# Mutating a nanobody against PDZ domain-containing protein 1

The target is human PDZ domain-containing protein 1.

Target sequence: GSSGSSGQPRLCYLVKEGGSYGFSLKTVQGKKGVYMTDITPQGVAMRAGVLADDHLIEVNGENVEDASHEEVVEKVKKSGSRVMFLLVDKETDKRHVEQKSGPSSG

Starting nanobody, numbered sequentially along its chain: DVQLVESGGGLVQPGGSLRLSCAYSGSISYGVVMDWYRQAPGKERELVAGIFYNGLTGADSTNYADSVKGRFTISRDSAKNTVYLQMNSLKPEDTAVYYCNALVYRLGGTNEYWGQGTQVTVSS

Predicted complex (target, then binder):
Amino acid sequence: GSSGSSGQPRLCYLVKEGGSYGFSLKTVQGKKGVYMTDITPQGVAMRAGVLADDHLIEVNGENVEDASHEEVVEKVKKSGSRVMFLLVDKETDKRHVEQKSGPSSG
Amino acid sequence: DVQLVESGGGLVQPGGSLRLSCAYSGSISYGVVMDWYRQAPGKERELVAGIFYNGLTGADSTNYADSVKGRFTISRDSAKNTVYLQMNSLKPEDTAVYYCNALVYRLGGTNEYWGQGTQVTVSS
């Protein structure tokens, strides 16, 4: 898609290589939910279209916007060697979070 | 509501080729993964190749196990009802039951469906 996307979520499907997806999960102070980080160059996640700071919305179709980091890690582990993520990129997520939380949240 | 029907298995000599087909009958939600797995006697089922149709973009993407890269090709019919696994340069270690799998992305979760399997035997 174009770089000026309308802020639509992206569906990314990952299959492990060498026991890894090539991403890490983080939380961010002042924000709900779990985000993508440490995207391995040329790794599984990068090739599937995962971007650093993507907001993880769903794991295998289950909403995780209110899930803890530990809960998300367990869902990914339970998925075995493959996983499907619904993600919202940094710019789209920034607009939505600021609208919901107000400008002083942070 | 998704049924998967595999075909194309058989007996082939080393270096030969086979083409597996998997037809599915369900509707596509906004995402579907069609994978081929294989299971040799006494071993765990392993992912061989997959194709992901992203209904949000209309694009397909593929993945392969290292052991089959360059020899196997997965493709999807433009009508979106059938996936194929073209298997070239077959080796005895490719002998297994091959299973078609569909992972259908739906609101509230994913649904997973398995075919019954088709035997591929590579032997001189």
């Amino acid at each position: 898609g174009s770089s000026g996307s309308s802020g639509q979520p992206r569906l990314c499907y990952l299959v492990k290589e060498g026991g890894s997806y090539g991403f890490s999960l983080k939380t961010v102070q002042g924000k709900k939910g779990v985000y993508m980080t440490d995207i391995t160059p040329q790794g599984v996640a990068m090739r599937a279209g995962v971007l650093a700071d993507d907001h993880l919305i769903e794991v295998n179709g289950e909403n995780v916007e209110d899930a803890s980091h530990e809960e998300v890690v367990e869902k990914v582990k339970k998925s075995g060697s493959r996983v499907m993520f619904l993600l919202v990129d940094k710019e789209t997520d920034k607009r939505h979070v600021e609208q919901k939380s107000g400008p002083s949240s942070g | 509501d998704v049924q998967l029907v595999e075909s194309g298995g058989g007996l082939v000599q080393p270096g030969g080729s086979l083409r597996l087909s998997c037809a599915y009958s369900g509707s596509i939600s906004y995402g579907v993964v069609m994978d081929w797995y294989r299971q040799a006697p006494g071993k765990e089922r392993e992912l061989v190749a997959g194709i992901f149709y992203n209904g949000l973009t209309g694009a397909d993407s593929t993945n392969y196990a290292d052991s089959v890269k360059g020899r196997f090709t997965i493709s999807r019919d433009s009508a979106k009802n059938t996936v194929y696994l073209q298997m070239n340069s077959l080796k005895p270690e490719d002998t297994a039951v091959y299973y078609c799998n569909a992972l259908v992305y739906r609101l509230g979760g994913t649904n997973e469906y398995w075919g019954q399997g088709t035997q591929v035997t590579v032997s001189s």

None of these binders has been made or assayed, so every structure and outcome is a prediction.

## Candidate 1: p.Ser29Phe, p.Leu103Met, p.Thr110Ser

In the binder, Ser29 of CDR1 has no lasting target contact. In CDR3, Leu103 grazes target Arg82, while Thr110 rests on target Asn60, their backbones hydrogen-bonded. What happens with phenylalanine, methionine and serine in their places?

Prediction: The candidate is inferior by the score, and the starting design remains the parent. Phe29 finds no partner and Met103 still only grazes Arg82. Ser110 bonds to the Asn60 backbone but loses the packing, a possible cause that this combination cannot isolate.

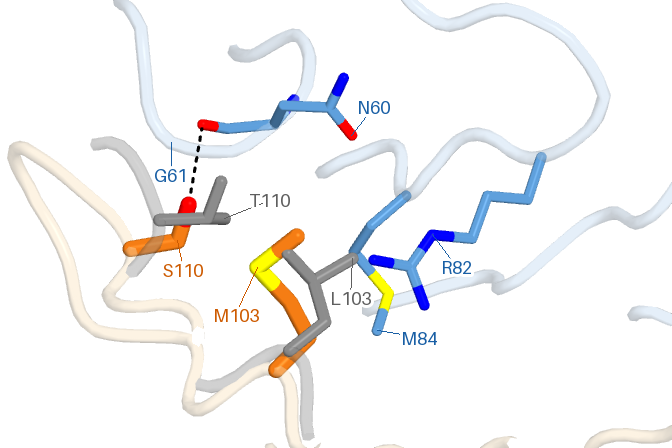
Mutations p.Thr110Ser and p.Leu103Met, with old side chains gray, new ones orange, and target Asn60, Gly61, Arg82 and Met84 blue. Throughout, dashed lines are the polar contacts of just the one model drawn; a bond that most other predictions lack is treated as absent in the text.

## Candidate 2: p.Tyr53Trp

Binder Tyr53, in CDR2, does not consistently touch the target. Does a larger ring matter here?

Prediction: By the score, tryptophan is inferior. It also stays clear of the target, although binder Thr110 gains a hydrogen bond to the backbone of target Asn60. The contacts do not explain the decline.

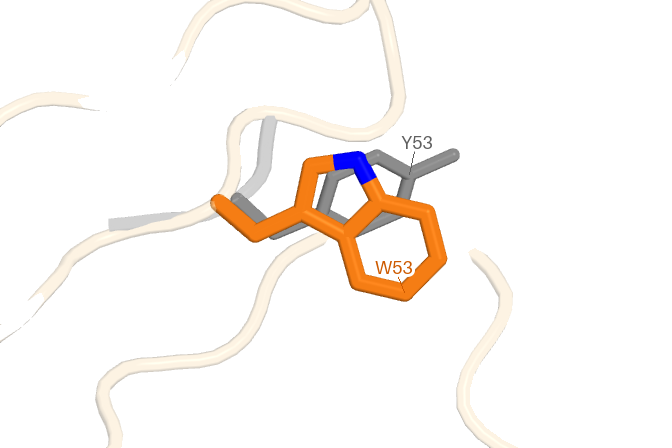
The site of p.Tyr53Trp, with no target residue near enough to draw.

## Candidate 3: p.Val32Leu, p.Leu107Ile, p.Thr110Leu

Binder Val32 (CDR1) and Leu107 (CDR3) lack stable target contacts, while Thr110 lies against target Asn60 and bonds to its backbone. How do two conservative swaps and a leucine at 110 fare?

Prediction: This candidate is superior by the score and becomes the parent. Leu110 spans target Asn60 and Met84, and binder Leu103 settles against target Arg82. Backbone bonds from binder positions 109 and 110 to target Gly61 and Asn60 disappear. Added nonpolar contact may outweigh them, though no single mutation can take the credit.

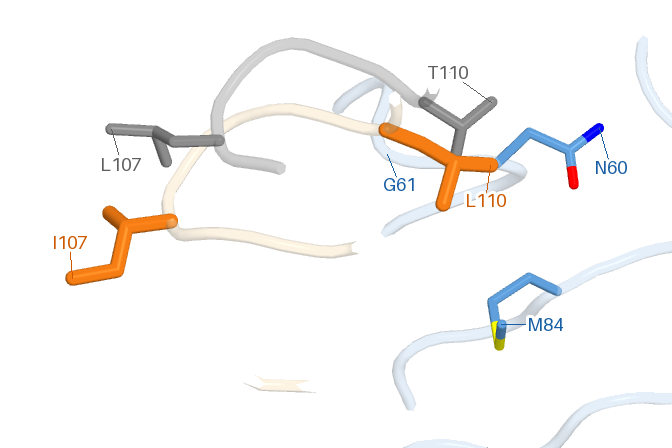
Mutations p.Thr110Leu and p.Leu107Ile, with target Asn60, Gly61 and Met84.

## Candidate 4: p.Val33Leu

Binder Val33, in CDR1, sits against target Tyr13. What does an extra carbon do?

Prediction: It makes the design far inferior by the score. Leu33 reaches target Met84 as well as Tyr13, but the binder shifts, and its Tyr37 and Leu103 lose their packing against target Arg82. The longer side chain probably acts as a wedge.

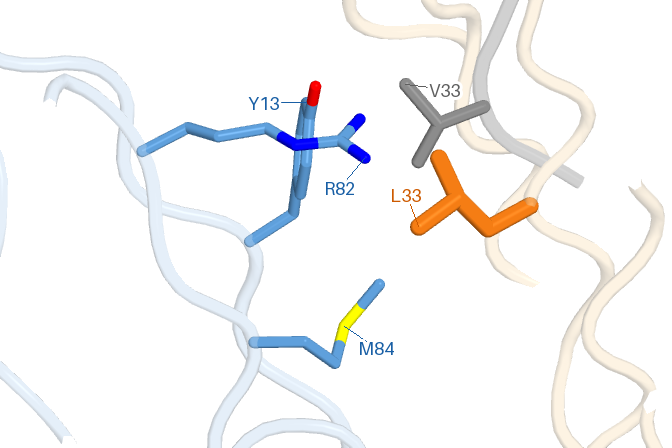
Mutation p.Val33Leu among target Tyr13, Arg82 and Met84.

## Candidate 5: p.Leu110Ser

Binder Leu110 covers target Asn60 and Met84. How does a small, polar serine compare?

Prediction: Serine is inferior by the score. It hydrogen-bonds to the Asn60 backbone, but leucine's packing is gone, as is that of binder Leu103 against target Arg82. A hydrogen bond that competes with water seems a poor exchange for buried surface.

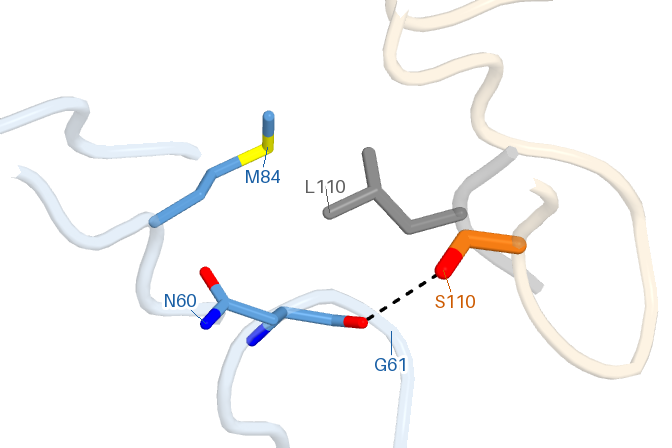
Mutation p.Leu110Ser beside target Asn60, Gly61 and Met84.

## Candidate 6: p.Met34Ile

Binder Met34, in CDR1, has no regular partner on the target. What follows from swapping it for isoleucine?

Prediction: The result is superior by the score, and Ile34 is carried forward. It makes no lasting contact either, so the interface offers no explanation. A stiffer, branched side chain might steady its neighbours, but that is conjecture.

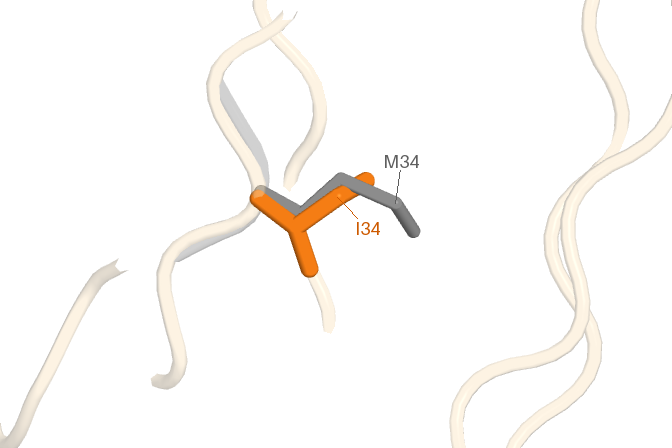
The site of p.Met34Ile, with no target residue within drawing range.

## Candidate 7: p.Asp35Tyr, p.Asn101Ser, p.Leu110Val

Binder Asp35 (CDR1) forms a salt bridge with target Arg82 and a hydrogen bond with target Tyr13. Binder Asn101 (CDR3) also bonds to that arginine, and Leu110 contacts target Asn60 and Met84. What if they become tyrosine, serine and valine?

Prediction: The combination is far inferior by the score. Tyr35 bonds to and leans on Tyr13 but cannot form the salt bridge, Ser101 loses contact, and Val110 keeps only Asn60. In the binder framework, Tyr37 and Leu47 release target Arg82 and Val15 respectively. Dismantling the network around Arg82 probably outweighs gains elsewhere, such as binder Tyr30 reaching target Leu11 and Glu58.

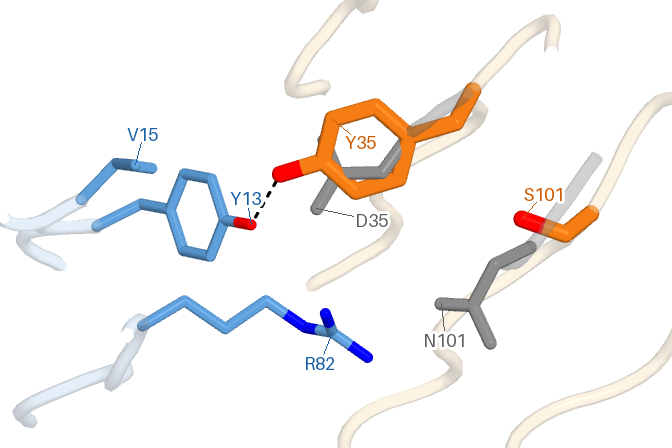
Mutations p.Asp35Tyr and p.Asn101Ser, with target Tyr13, Val15 and Arg82.

## Candidate 8: p.Asp35Tyr

And if only binder Asp35, the partner of target Tyr13 and Arg82, becomes tyrosine?

Prediction: Alone, this mutation is still far inferior by the score. Tyr35 touches both residues and bonds to Tyr13, but the salt bridge is gone. Binder Asn101 loses its bond to the arginine, and binder Tyr37 and Leu47 lose packing. A compact negative charge appears to organize this region.

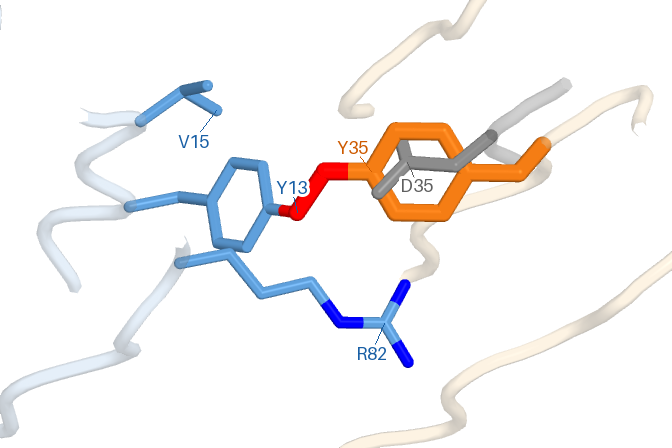
Mutation p.Asp35Tyr near target Tyr13, Val15 and Arg82.

## Candidate 9: p.Val33Ile, p.Asn101Gln, p.Leu103Tyr

Binder Val33 meets target Tyr13. At target Arg82, binder Asn101 supplies a hydrogen bond and Leu103 supplies packing. What comes of enlarging all three?

Prediction: By the score, the design is far inferior. Ile33 adds target Met84, and Gln101 and Tyr103 both bond to Arg82, yet binder Glu112 loses its salt bridge to that arginine. The bulkier residues may crowd out a charged partner.

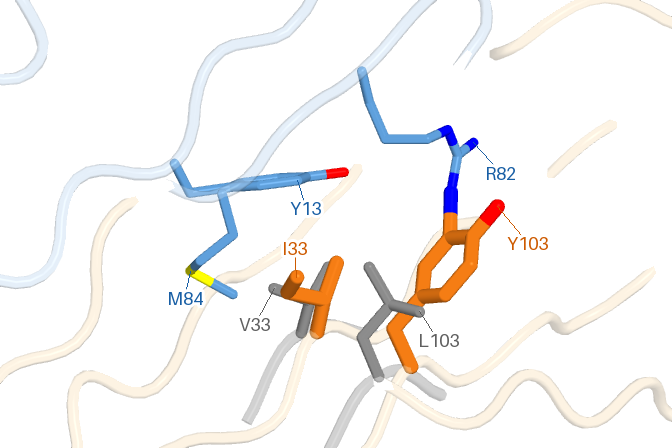
Mutations p.Val33Ile and p.Leu103Tyr, with target Tyr13, Arg82 and Met84.

## Candidate 10: p.Val33Glu, p.Gly109Glu, p.Glu112Ser

Binder Val33 rests on target Tyr13. In CDR3, Gly109 brushes target Gly61 and Glu112 pairs with target Arg82. What is the effect of adding two acids and removing another?

Prediction: This set proves far inferior by the score. Glu33 keeps Tyr13 and Glu109 makes a backbone bond with Gly61, but Ser112 has no partner, and binder Tyr37, Asn101 and Leu103 all lose interactions with the arginine. The missing salt bridge or a partly buried charge at 33 could be responsible.

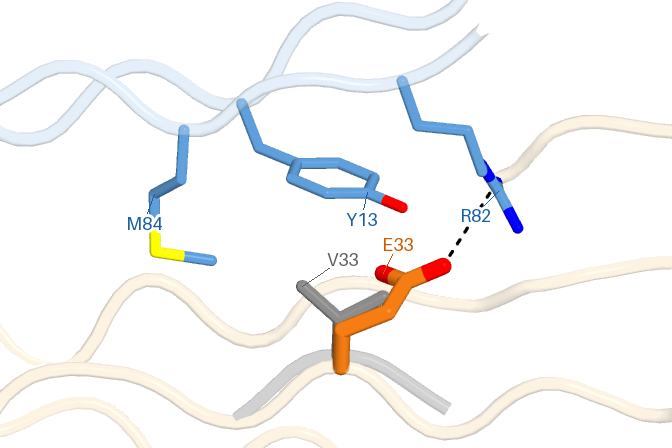
Mutation p.Val33Glu among target Tyr13, Arg82 and Met84.

## Candidate 11: p.Leu110Glu

Binder Leu110 lies across target Asn60 and Met84. How does glutamate suit this spot?

Prediction: Glutamate is inferior by the score, by a wide margin. It retains Asn60 but loses Met84, whose nonpolar side chain presumably prefers a hydrocarbon neighbour to a carboxylate.

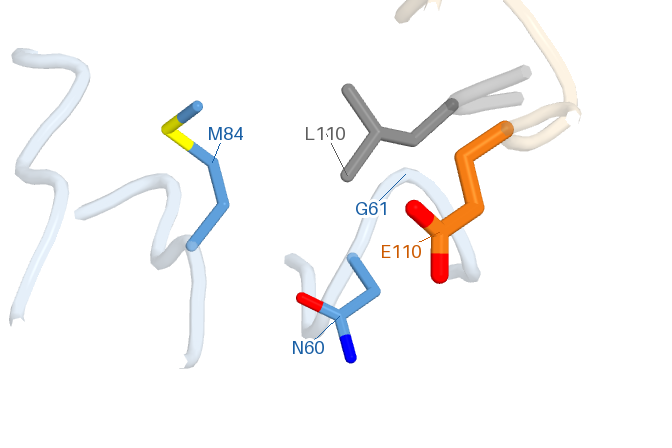
Mutation p.Leu110Glu beside target Asn60, Gly61 and Met84.

## Candidate 12: p.Tyr30Phe, p.Leu103Phe, p.Gly108Leu

Binder Tyr30 (CDR1) and Gly108 (CDR3) skim target Leu11 and Gly61 respectively, and binder Leu103 leans on target Arg82. Where do two phenylalanines and a leucine take the design?

Prediction: They leave it far inferior by the score. Phe103 adds target Tyr13, Phe30 stays marginal, and Leu108 has no stable contact. These contacts do not account for the drop, though the loop may need glycine's flexibility at 108.

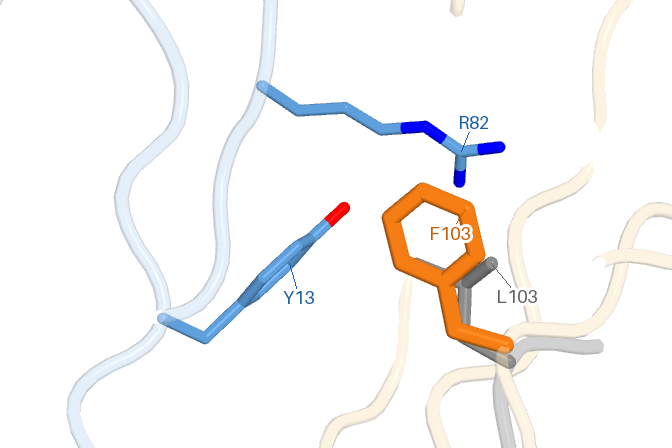
Mutation p.Leu103Phe with target Tyr13 and Arg82.

## Candidate 13: p.Leu110Ser

Binder Leu110 still touches target Asn60 and Met84. How does serine fare now that the parent carries Ile34?

Prediction: Against this parent, it is far inferior by the score. Ser110 bonds to the Asn60 backbone and binder Gly109 regains its backbone bond with target Gly61. Again, hydrogen bonds apparently fail to replace leucine's packing.

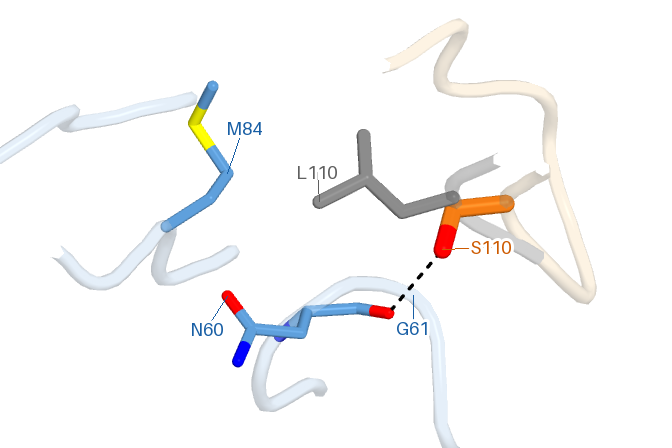
Mutation p.Leu110Ser near target Asn60, Gly61 and Met84.

## Candidate 14: p.Val33Tyr

Binder Val33 abuts target Tyr13. What if one tyrosine faces another?

Prediction: The candidate is far inferior by the score. It cannot be placed reliably on the target, so there are no contacts to interpret. As with leucine, a lack of room is plausible.

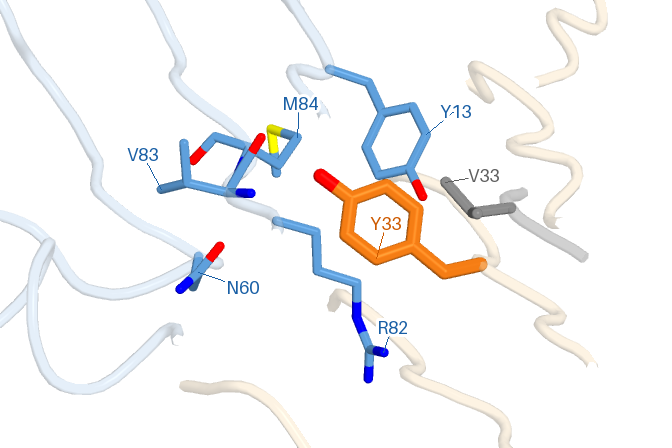
Mutation p.Val33Tyr, with target Tyr13, Asn60, Arg82, Val83 and Met84.

## Candidate 15: p.Phe52Val, p.Leu103Pro, p.Gly108Arg

Binder Phe52, in CDR2, covers target Leu11, Tyr13 and Met84. Binder Leu103 lies along target Arg82, and binder Gly108 just reaches target Gly61. What do valine, proline and arginine bring?

Prediction: Together they are far inferior by the score, and the binder's placement is uncertain. Valine may leave the hydrophobic patch uncovered, or proline and arginine may distort CDR3, but their effects cannot be separated.

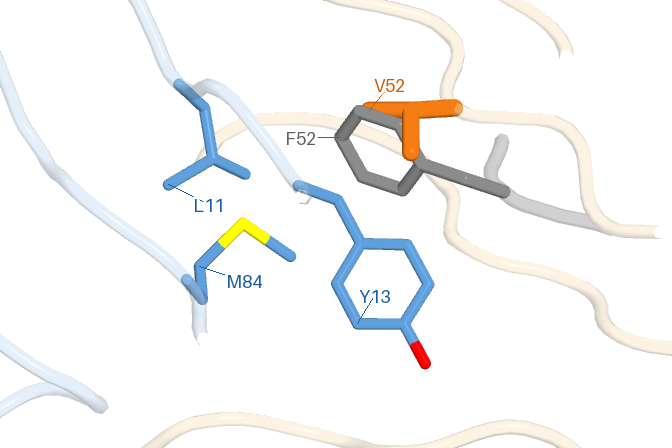
Mutation p.Phe52Val, with target Leu11, Tyr13 and Met84.

## Candidate 16: p.Tyr30Ile

Binder Tyr30 makes glancing contact with target Leu11. Does trading its ring for isoleucine change anything?

Prediction: Isoleucine is superior by the score and joins the parent. Its own contact remains slight, but in CDR3, Tyr105 and the Gly108 backbone gain packing and a hydrogen bond, respectively, with target Glu58. Binder Gly109 also recovers its backbone bond with target Gly61. The benefit looks indirect, perhaps from letting CDR3 settle.

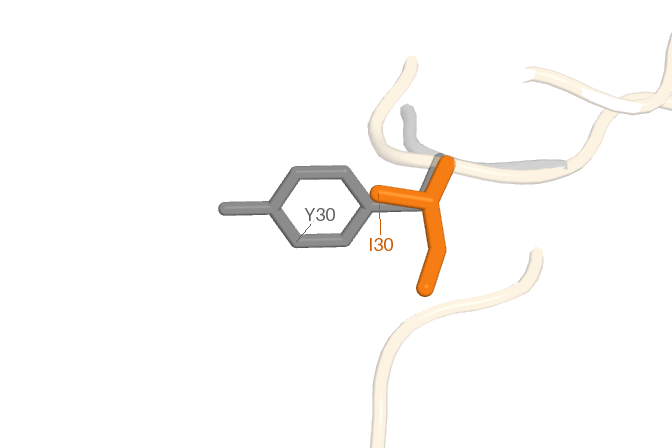
The site of p.Tyr30Ile, with no target residue close enough to show.

## Candidate 17: p.Phe52Tyr, p.Gly108Ala, p.Leu110Phe

Binder Phe52 sits over target Leu11, Tyr13 and Met84. In CDR3, the Gly108 backbone bonds to target Glu58, and Leu110 rests on target Asn60. What happens when each grows?

Prediction: By the score, the outcome is far inferior, and no dependable arrangement of the complex emerges. A buried hydroxyl at 52, a restricted backbone at 108 or excess bulk at 110 might each contribute.

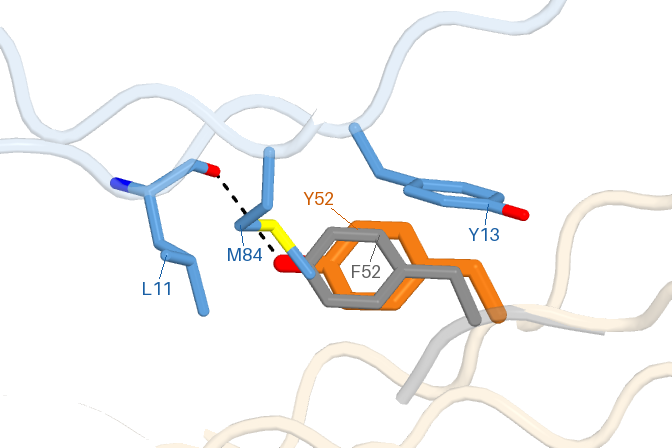
Mutation p.Phe52Tyr, with target Leu11, Tyr13 and Met84.

## Candidate 18: p.Leu103Trp

Binder Leu103 presses against target Arg82. How does the largest side chain compare?

Prediction: It is about level by the score, so the parent stays. Trp103 touches target Tyr13, Asn60, Arg82, Val83 and Met84, and binder Leu110 regains that methionine. The cost of accommodating the ring may cancel its broader contact.

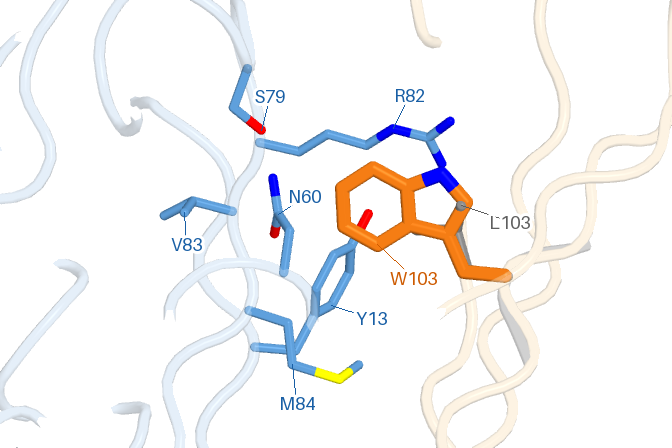
Mutation p.Leu103Trp among target Tyr13, Asn60, Ser79, Arg82, Val83 and Met84.

## Candidate 19: p.Tyr105Gln

Binder Tyr105 lies against target Leu11, Glu58 and Met84 and hydrogen-bonds to the glutamate. What does glutamine do in its place?

Prediction: Candidate and parent are roughly equal by the score, and Tyr105 is retained. Gln105 keeps the Leu11 contact and the Glu58 bond, though binder Gly108 loses its own bond there. Binder Ile30 and Leu56 close onto target Leu11, possibly compensating for the ring.

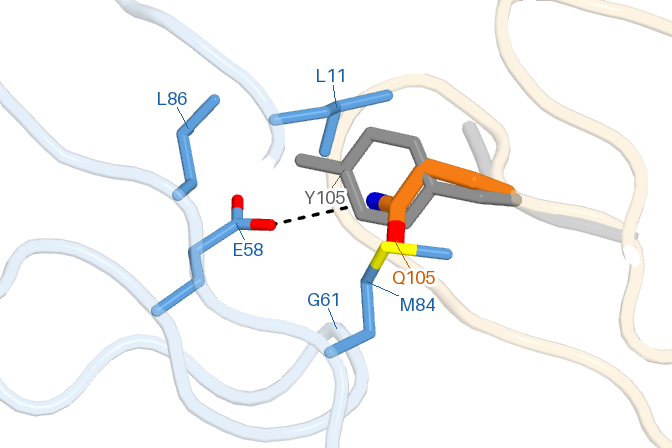
Mutation p.Tyr105Gln near target Leu11, Glu58, Gly61, Met84 and Leu86.

## The final design

Candidate 16 is the best overall, far superior to the start by the score, and its interface is modelled with confidence. It carries p.Tyr30Ile, p.Val32Leu, p.Met34Ile, p.Leu107Ile and p.Thr110Leu.

Final sequence: DVQLVESGGGLVQPGGSLRLSCAYSGSISIGLVIDWYRQAPGKERELVAGIFYNGLTGADSTNYADSVKGRFTISRDSAKNTVYLQMNSLKPEDTAVYYCNALVYRIGGLNEYWGQGTQVTVSS

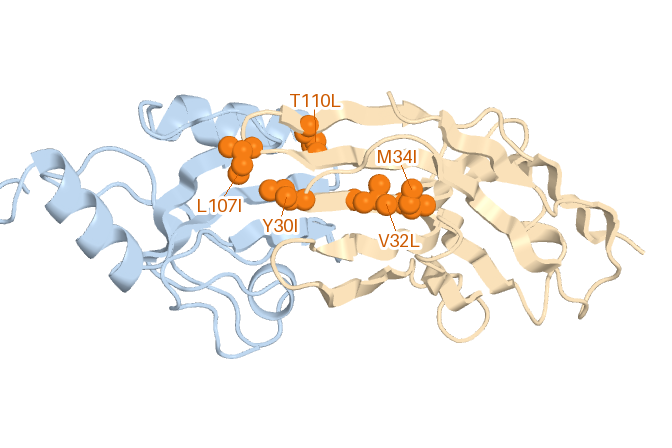
The whole final complex, with the target pale blue, the binder pale orange and side chains that differ from the start as orange spheres.

## What does this target want from a binder?

The predictions favor a polar network around Arg82, on a target strand: salt bridges from binder Asp35 and Glu112, hydrogen bonds from Tyr37 and Asn101, and packing from Leu103. Every candidate seen to break either salt bridge is far inferior, although only Asp35 is changed alone.

On the hydrophobic strand surface of target Leu11, Tyr13 and Met84, they favor keeping binder Phe52 and a small nonpolar valine at 33. Nearby, binder Leu47 and Asn63 cover target Val15, and binder Ile107 meets target Leu86.

Around target Glu58, Asn60 and Gly61, they favor a binder with leucine at 110, a hydrogen-bond donor at 105, and backbone bonds from Gly108 and Gly109. Isoleucines at binder positions 30 and 34 help with little or no direct contact, while Trp103 and Gln105 are tolerated without gain.

The predictions argue against enlarging binder position 33, making 110 polar, or giving up a charged partner of target Arg82 for extra contacts elsewhere.